The target is the FlgD/Vpr Ig-like domain-containing protein from Bacteria division TA06.

Target sequence: MGIVGVGDKGEEGGFALGEPPRLLAPNRPNPFPDATTIQYVVPGRSSGRVPVRLMIYNILGQRVRTLVDRELTPGAYTVTWDGRDSAGIQAGSGIYFCRLEAGEASDVRKLVRMRGTSSR

Starting antibody Fv, numbered sequentially along each chain: VH: DVQLVESGGGLVQPGGSRKLSCAASGFTFSRHDMHWVRQAPEKGLEWVAYIDDDGSDKYYADTVKGRFTISRDNPKNTLFLQMTSLRSEDTAMYYCARESMGLFFLLLGVDVWGAGTTVTVSS VL: DIQLTQSPASLAVSLGQRVTISCRASESLSDNGYSALQWYQQKPGQPPKLLIYATSKLASGVPARFSGSGSGTDFSLNIHPVEEDDIAMYFCQQETELIMTFGGGTKLEIK

Here is the predicted structure of the unmutated complex.
Amino acid sequence: MGIVGVGDKGEEGGFALGEPPRLLAPNRPNPFPDATTIQYVVPGRSSGRVPVRLMIYNILGQRVRTLVDRELTPGAYTVTWDGRDSAGIQAGSGIYFCRLEAGEASDVRKLVRMRGTSSR
Amino acid sequence: DVQLVESGGGLVQPGGSRKLSCAASGFTFSRHDMHWVRQAPEKGLEWVAYIDDDGSDKYYADTVKGRFTISRDNPKNTLFLQMTSLRSEDTAMYYCARESMGLFFLLLGVDVWGAGTTVTVSS
Amino acid sequence: DIQLTQSPASLAVSLGQRVTISCRASESLSDNGYSALQWYQQKPGQPPKLLIYATSKLASGVPARFSGSGSGTDFSLNIHPVEEDDIAMYFCQQETELIMTFGGGTKLEIK
């Protein structure tokens, strides 16, 4: 039986059928003392612009920082979070969430900010 | 239904080895960080190991570091704990534990636990 | 590592009473005013069940007679009124780093 269904990725050695690809890579460094780099993918057709928001939230679900809020063409991108909130104040150590919204697609990852650069 | 089922426990001699498995179902396993947590008889909970969603980051409690290895097989929805150089103090119920990823519900910690599998280290 | 000390280690109370279980961290769990401090209930013969996350947020399906509070190094789980179904071990747990630690547990019994 040949290839019949759309989305049958098992024959090509990919991931499970129907599992969406991750749009966010793990941030590096993680944990991070001061700043961390976030790599993300904007999906879609190569010619279209997509509304993109990339936001940092604390564990209470409060928005700490918006890192990206613009229209972008599909592709791979990088942004740095310097650990500061929207007022420019250090956000503190602990667990944060990075949420990407790119058109109708979204993804979320956990970020961990350390207390300083001390060896563990 | 979301479910975690551990297996591979049993009796083992000191210095021996054992590999635990945890079969996950009812959720997208490859999207969740996972943990092993153990509980000695009549004792409290002790975190053992962590692995992130794609297996690139792993962390261990000091009490097991160098002796235990956490791993996952995402295509098979399975979490593992390879234990070596087992000691009597490793005797415990071992739980497979799913970390929550719910941003707007902010479920930190473990939101799904398996029923556990018992490892007994005894001569 | 951050150590969590629970007190008391055990207690027995009458139905309808208020119970407060304390969890003290060896160092502050946050420098931003919010702490990843969880509480779990473990009934005999069962795995643990999440009750409280992020210090004071109730997990899904948990009755409102459970509540959590605290900041810095001092945290509490409150149960009021105590019901027979609450016979269990209770554990606090912190997650301010990539590693978790648990408190030693508190056993609740009904007189």

All structures and binding effects described here are computed predictions, not measurements.

## Round 1: Heavy 106 and light 27

Changing heavy leucine 106 to alanine and light glutamate 27 to aspartate is, by prediction, probably neutral. Heavy Leu106, in CDR-H3, rests against target Phe97, and light Glu27, in CDR-L1, forms a salt bridge with target Arg115. Neither shorter replacement keeps a steady contact. Two new interactions may compensate: light Tyr34 hydrogen-bonds to target Gln62, and light Ala54 meets target Ile59. The starting design remains the baseline.

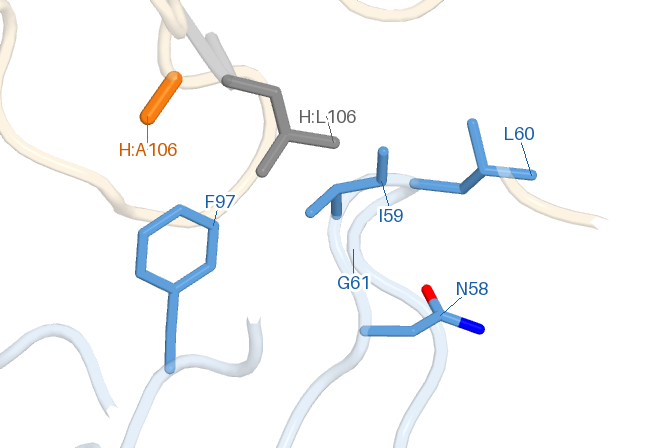
Heavy leucine 106 to alanine, with the old side chain gray, the new one orange, and target residues, including Ile59, Leu60 and Phe97, blue. Dashes in these pictures mark polar contacts in a single prediction; the description keeps to bonds found in a majority of the models.

## Round 2: Heavy 104 and light 32

For heavy phenylalanine 104 to tryptophan with light asparagine 32 to lysine, the predicted verdict is an impaired binder. In the baseline, heavy Phe104 of CDR-H3 lies against target Arg99, and light Asn32 of CDR-L1 hydrogen-bonds to target Tyr96. The variant cannot be placed reliably on the target, so its contacts are unknown. The larger ring may fit poorly, or lysine may be a poor substitute for a short, neutral amide. Neither change is kept.

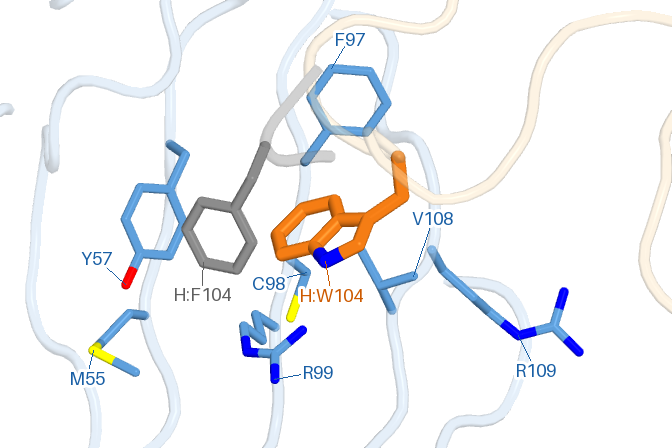
Heavy phenylalanine 104 to tryptophan, superimposed on the baseline pose near target Tyr57, Phe97 and Arg99.

## Round 3: Heavy 99 and light 96

If the binder changes heavy glutamate 99 to alanine and light threonine 96 to leucine, its complex is expected to form less readily. Heavy Glu99, in CDR-H3, pairs with target Lys110, whereas light Thr96, in CDR-L3, only grazes target Gly94 and Val112. No dependable arrangement emerges for the variant. Alanine cannot form the salt bridge, which is a plausible cause, although the leucine may contribute. The baseline stands.

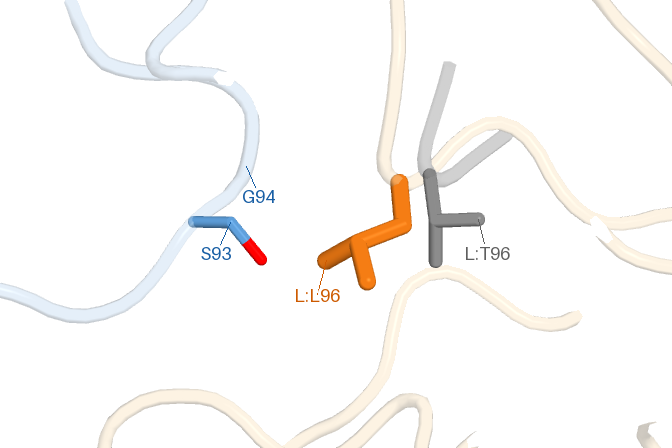
Light threonine 96 to leucine, beside target Ser93 and Gly94.

## Round 4: Heavy 98 and 105

With heavy arginine 98 to tyrosine and heavy phenylalanine 105 to threonine, predicted affinity shows a large improvement over the baseline. Neither CDR-H3 position has a steady target contact before or after. The gains appear at their neighbours: heavy Met101 settles against target Phe97, the backbone of heavy Leu103 hydrogen-bonds to target Arg99, and heavy Leu106 reaches target Tyr57.

The effect therefore seems indirect, perhaps through the shape of the loop. Removing a positive charge may also suit a site rich in arginine and lysine. The two contributions cannot be separated, and both changes enter the new baseline.

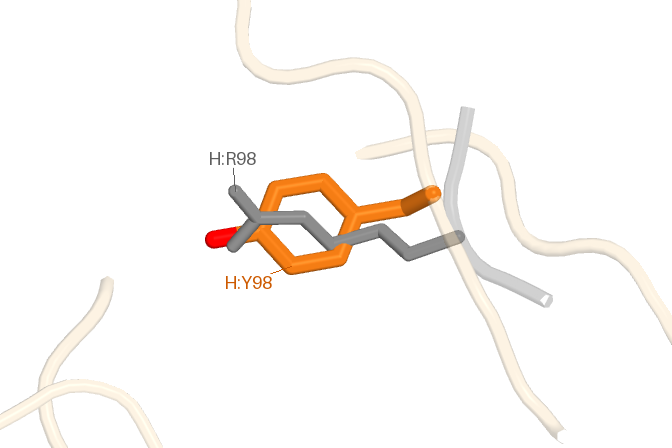
Heavy arginine 98 to tyrosine, with no target residue near enough to be shown.

## Round 5: Heavy 58 and light 95

Upon changing heavy lysine 58 to arginine and light glutamate 95 to aspartate, the modelled complex forms far less readily. Heavy position 58, in CDR-H2, has no lasting target contact with either residue. Light Glu95, in CDR-L3, lies along target Ile95 and forms a salt bridge with target Lys110. Aspartate loses the bridge and only brushes the isoleucine. The backbone hydrogen bond from heavy Leu103 to target Arg99 also disappears.

Aspartate has the same charge but is one methylene shorter, so reach probably matters here. Both changes are discarded.

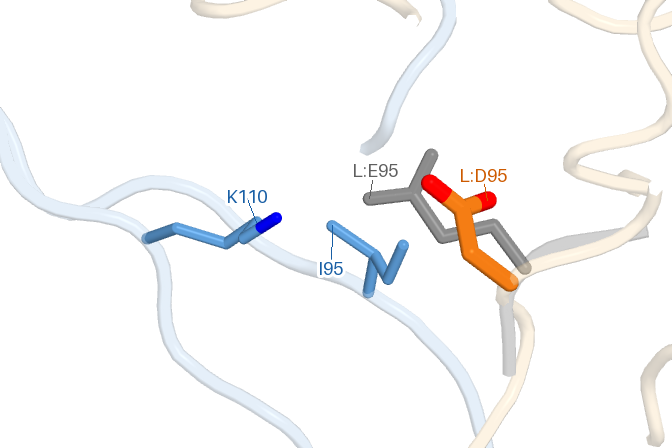
Light glutamate 95 to aspartate, with target Ile95 and Lys110.

## Round 6: Light 29 and 98

Light leucine 29 to phenylalanine, together with light leucine 98 to glutamine, probably makes no difference to predicted binding. Light position 29, in CDR-L1, skims target Arg115 in either form. In CDR-L3, light Leu98 packs against target Val112, while the polar glutamine has only marginal contact with target Asn30. New backbone hydrogen bonding between light Asp31 and target Ser93, and packing of light Glu97 against target Pro31, may offset this and other losses. The baseline is unchanged.

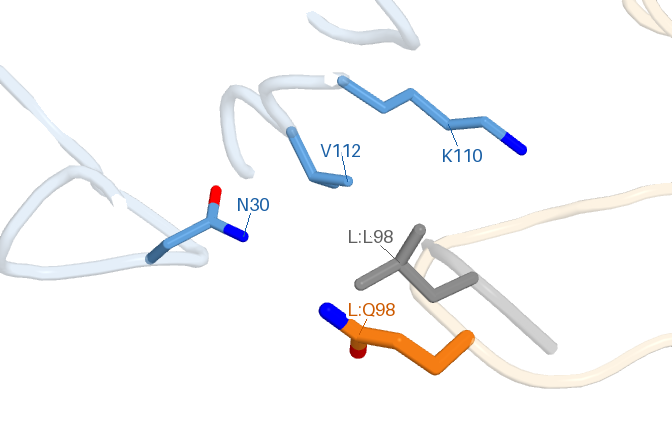
Light leucine 98 to glutamine, near target Asn30, Lys110 and Val112.

## Round 7: Heavy 106 and light 57

For heavy leucine 106 to valine with light lysine 57 to arginine, the computed verdict is a roughly equivalent binder. Valine gives up the leucine's contacts with target Tyr57 and Phe97, but heavy Leu107 now meets that phenylalanine. In CDR-L2, light Arg57 leans on target Leu60 as the lysine does. As in round 1, shortening heavy residue 106 appears tolerable, possibly because other residues take up the packing. Neither change is carried forward.

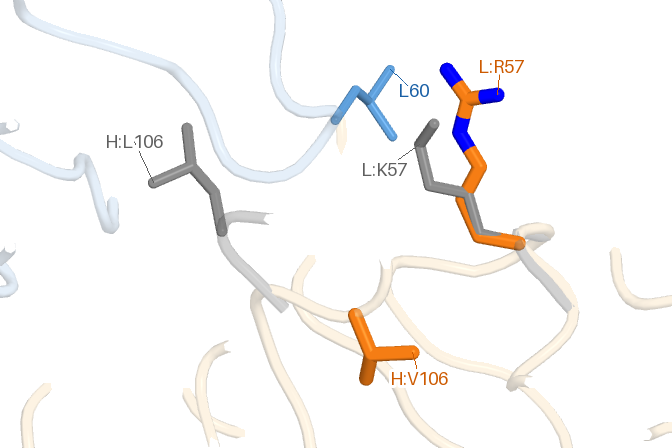
Heavy leucine 106 to valine and light lysine 57 to arginine, with target Leu60 and the old binder superimposed on the new pose.

## Round 8: Light 35 and 96

If light serine 35 changes to isoleucine and light threonine 96 to tyrosine, the complex is predicted to form far less readily. Light Ile35, in CDR-L1, loses the serine's faint contact with target Ile59. Light Tyr96 does much more than the threonine, lying against target Ser93, Gly94 and Arg115 and hydrogen-bonding to that serine and to the arginine's backbone.

However, the binder shifts. Light Asn32 loses its hydrogen bond to target Tyr96, and light Ala54 and Lys57 leave target Ile59 and Leu60. The added bulk may gain local contacts at the expense of the wider fit. The pair is dropped.

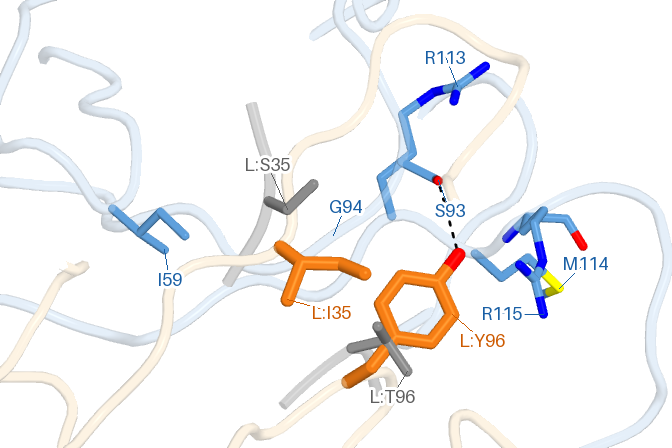
Light threonine 96 to tyrosine and light serine 35 to isoleucine, with target Ile59, Ser93, Gly94 and Arg115.

## Round 9: Heavy 98 and 101

With heavy tyrosine 98 to arginine and heavy methionine 101 to isoleucine, predicted affinity declines from the baseline. Heavy position 98 still has no steady target partner. The flexible heavy Met101 lies across target Phe97, Val108 and Arg109, and the shorter, branched isoleucine holds none of them. This loss may explain the decline, but the variant also reverses one change from round 4, so the cause is shared or uncertain. Heavy Tyr98 and Met101 stay.

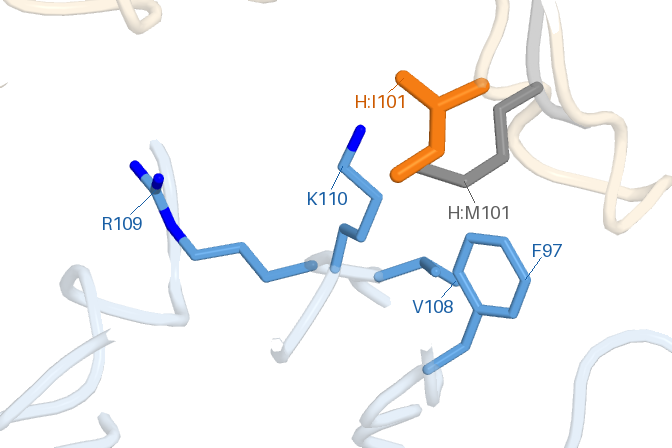
Heavy methionine 101 to isoleucine, near target Phe97, Val108, Arg109 and Lys110.

## Round 10: Light 29 and 57

Upon changing light leucine 29 to glutamine and light lysine 57 to tyrosine, the complex is expected to form less readily. The direct contacts do not explain this: light residue 29 still grazes target Arg115, and light residue 57 still rests on target Leu60. Farther away, heavy Met101 leaves target Phe97 and Arg109, and heavy Leu103 loses its backbone bond to target Arg99. These losses may outweigh new backbone bonding between light Asp31 and target Ser93. The baseline is retained.

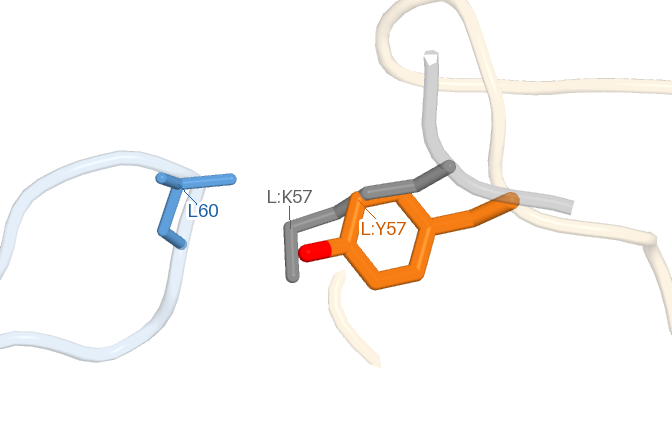
Light lysine 57 to tyrosine, beside target Leu60.

## Round 11: Heavy 55 and light 36

Heavy glycine 55 to threonine, with light alanine 36 to valine, gives what is predicted to be a far worse binder. Heavy position 55, in CDR-H2, has no steady target contact either way. Light Ala36, in CDR-L1, lightly touches target Ile59 and Ile95, and valine packs more fully against the former.

Elsewhere, heavy Arg31 and Leu103 lose hydrogen bonds to target Pro20 and Arg99, and heavy Leu106 leaves target Tyr57. Threonine may restrict a turn that needs glycine's flexibility, or valine may crowd the interface. Neither is kept.

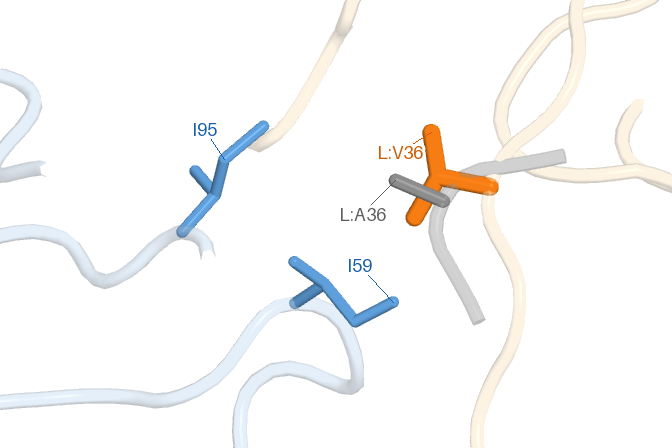
Light alanine 36 to valine, with target Ile59 and Ile95.

## Round 12: Heavy 53 and 103

For heavy aspartate 53 to serine with heavy leucine 103 to arginine, the predicted verdict is an improved binder. In CDR-H2, serine gives up the aspartate's salt bridges with target Arg22 and Arg109, retaining only slight contact. Heavy Leu103 lies against target Ser106 and Asp107 and bonds through its backbone to target Arg99. Arginine instead forms a salt bridge with target Asp107, hydrogen-bonds to the backbone of target Pro20 and Pro21, and pairs backbone to backbone with target Val108.

The binder shifts, and heavy Arg31 and His32 gain hydrogen bonds to target Glu19 as heavy Ser30 loses its own. Arginine's long, hydrogen-donating side chain seems to suit this cluster of carboxylate and carbonyl oxygens, despite lying against the like charge of target Arg22. Neither change is tested alone, and both join the baseline.

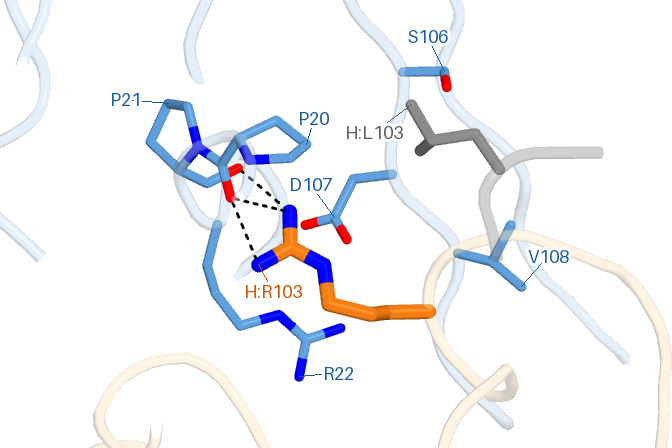
Heavy leucine 103 to arginine, with target Pro20, Pro21, Arg22, Asp107 and Val108 and the old binder superimposed on the new pose.

## Round 13: Heavy 27 and 107

If heavy phenylalanine 27 changes to arginine and heavy leucine 107 to tyrosine, the modelled complex forms less readily. Both positions remain peripheral, the first in CDR-H1 near target Glu19 and the second in CDR-H3 near target Phe97. The binder nevertheless moves. Heavy Thr28 and Arg31 lose contacts with target Glu19, and heavy Arg31 finds new hydrogen bonds but approaches the positive charge of target Arg22. One possibility is that the phenylalanine supports the shape of CDR-H1. The baseline stands.

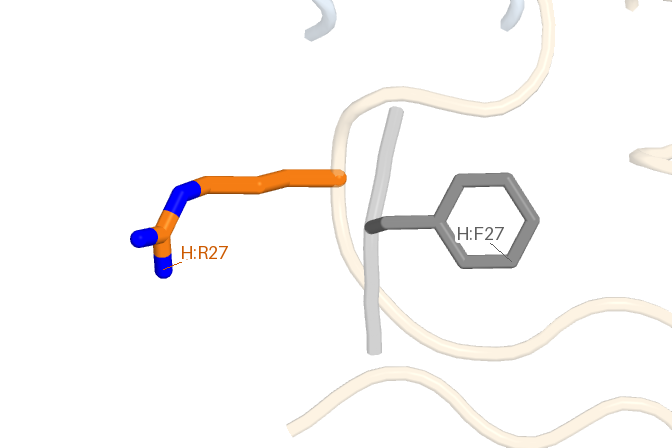
Heavy phenylalanine 27 to arginine, with the old binder superimposed on the new pose and no target residue near enough to be shown.

## Round 14: Heavy 54 and 99

With heavy aspartate 54 to tyrosine and heavy glutamate 99 to tryptophan, predicted affinity falls far below the baseline. Heavy Asp54, in CDR-H2, only brushes target Met1, whereas heavy Glu99 pairs with target Lys110. The variant's placement is too uncertain to assign contacts, just as in round 3. This recurrence points to a need for the glutamate, although each round includes a second change. Both changes are set aside.

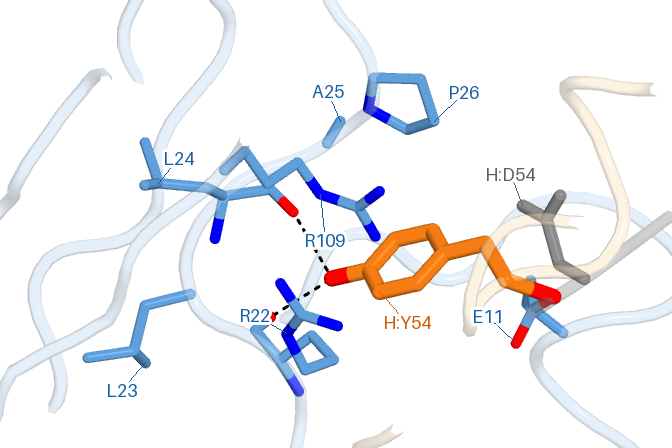
Heavy aspartate 54 to tyrosine, with target Arg22, Ala25, Pro26 and Arg109.

## Round 15: Heavy 54 and light 98

Upon changing heavy aspartate 54 to tyrosine and light leucine 98 to isoleucine, the complex is predicted to form less readily. Unlike the aspartate, heavy Tyr54 packs broadly, against target Ile3, Phe15, Pro21, Arg22, Ala25 and Pro26, and hydrogen-bonds to the arginine's backbone. Light Ile98 keeps contact with target Pro31 but trades target Val112 for Asn30.

Heavy Arg31 and His32 lose their hydrogen bonds to target Glu19, which may outweigh the gains. Since the tyrosine permits a defined complex here, replacing heavy Glu99 is the likelier source of the uncertain placement in round 14. Neither change is adopted.

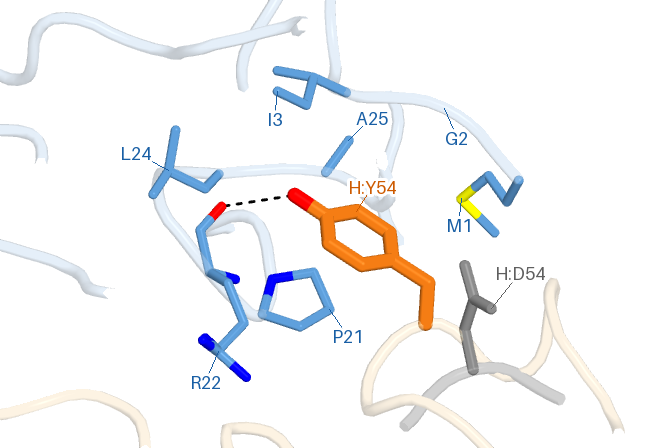
Heavy aspartate 54 to tyrosine, with target Met1, Ile3, Pro21, Arg22 and Ala25.

## The resulting design

The best design is the baseline from round 12. It carries four heavy-chain changes: aspartate 53 to serine, arginine 98 to tyrosine, leucine 103 to arginine and phenylalanine 105 to threonine. Its predicted binding is far better than that of the starting design, with moderate confidence in the modelled interface.

Final sequence: VH: DVQLVESGGGLVQPGGSRKLSCAASGFTFSRHDMHWVRQAPEKGLEWVAYIDSDGSDKYYADTVKGRFTISRDNPKNTLFLQMTSLRSEDTAMYYCAYESMGRFTLLLGVDVWGAGTTVTVSS VL: DIQLTQSPASLAVSLGQRVTISCRASESLSDNGYSALQWYQQKPGQPPKLLIYATSKLASGVPARFSGSGSGTDFSLNIHPVEEDDIAMYFCQQETELIMTFGGGTKLEIK

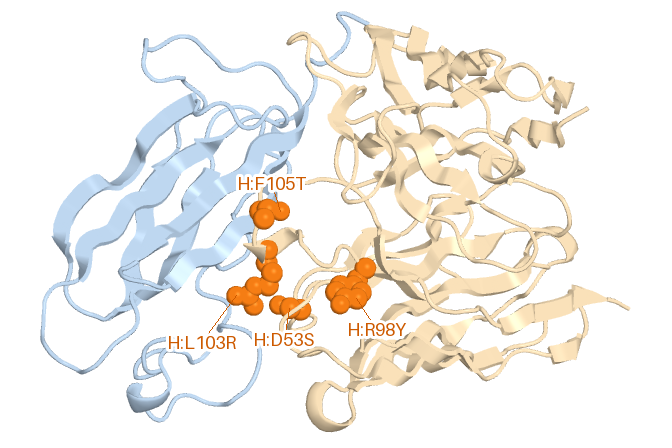
The whole final complex, with the target pale blue, the binder pale orange and the side chains that differ from the start as orange spheres.

## What the target favors

The predictions favor acidic side chains that reach the target's basic residues, especially glutamates at heavy 99 and light 95 for target Lys110. Heavy Asp33, Asp52 and Asp57 pair with target Arg22, Arg109 and Arg28, respectively. Some salt bridges appear dispensable, including those made by heavy Asp53 and light Glu27. Target Asp107 and the nearby backbone are served by arginine at heavy 103, favored in combination with serine at heavy 53, while heavy Arg31 and His32 hold target Glu19.

The target's nonpolar surface at Tyr57, Ile59, Leu60 and Phe97 is matched by hydrophobic side chains such as heavy Leu106, heavy Leu108 and light Tyr34, although heavy 106 tolerates smaller residues. Heavy Tyr98 and Thr105 are strongly favored as a pair, apparently without direct contact.

The predictions, all drawn from paired changes, argue against replacing heavy Glu99, shortening light Glu95, or adding bulk at light 35 with light 96 or at heavy 55 with light 36. They also disfavor large aromatic additions whose new contacts come with the loss of established ones at target Glu19, Ile59 or Leu60.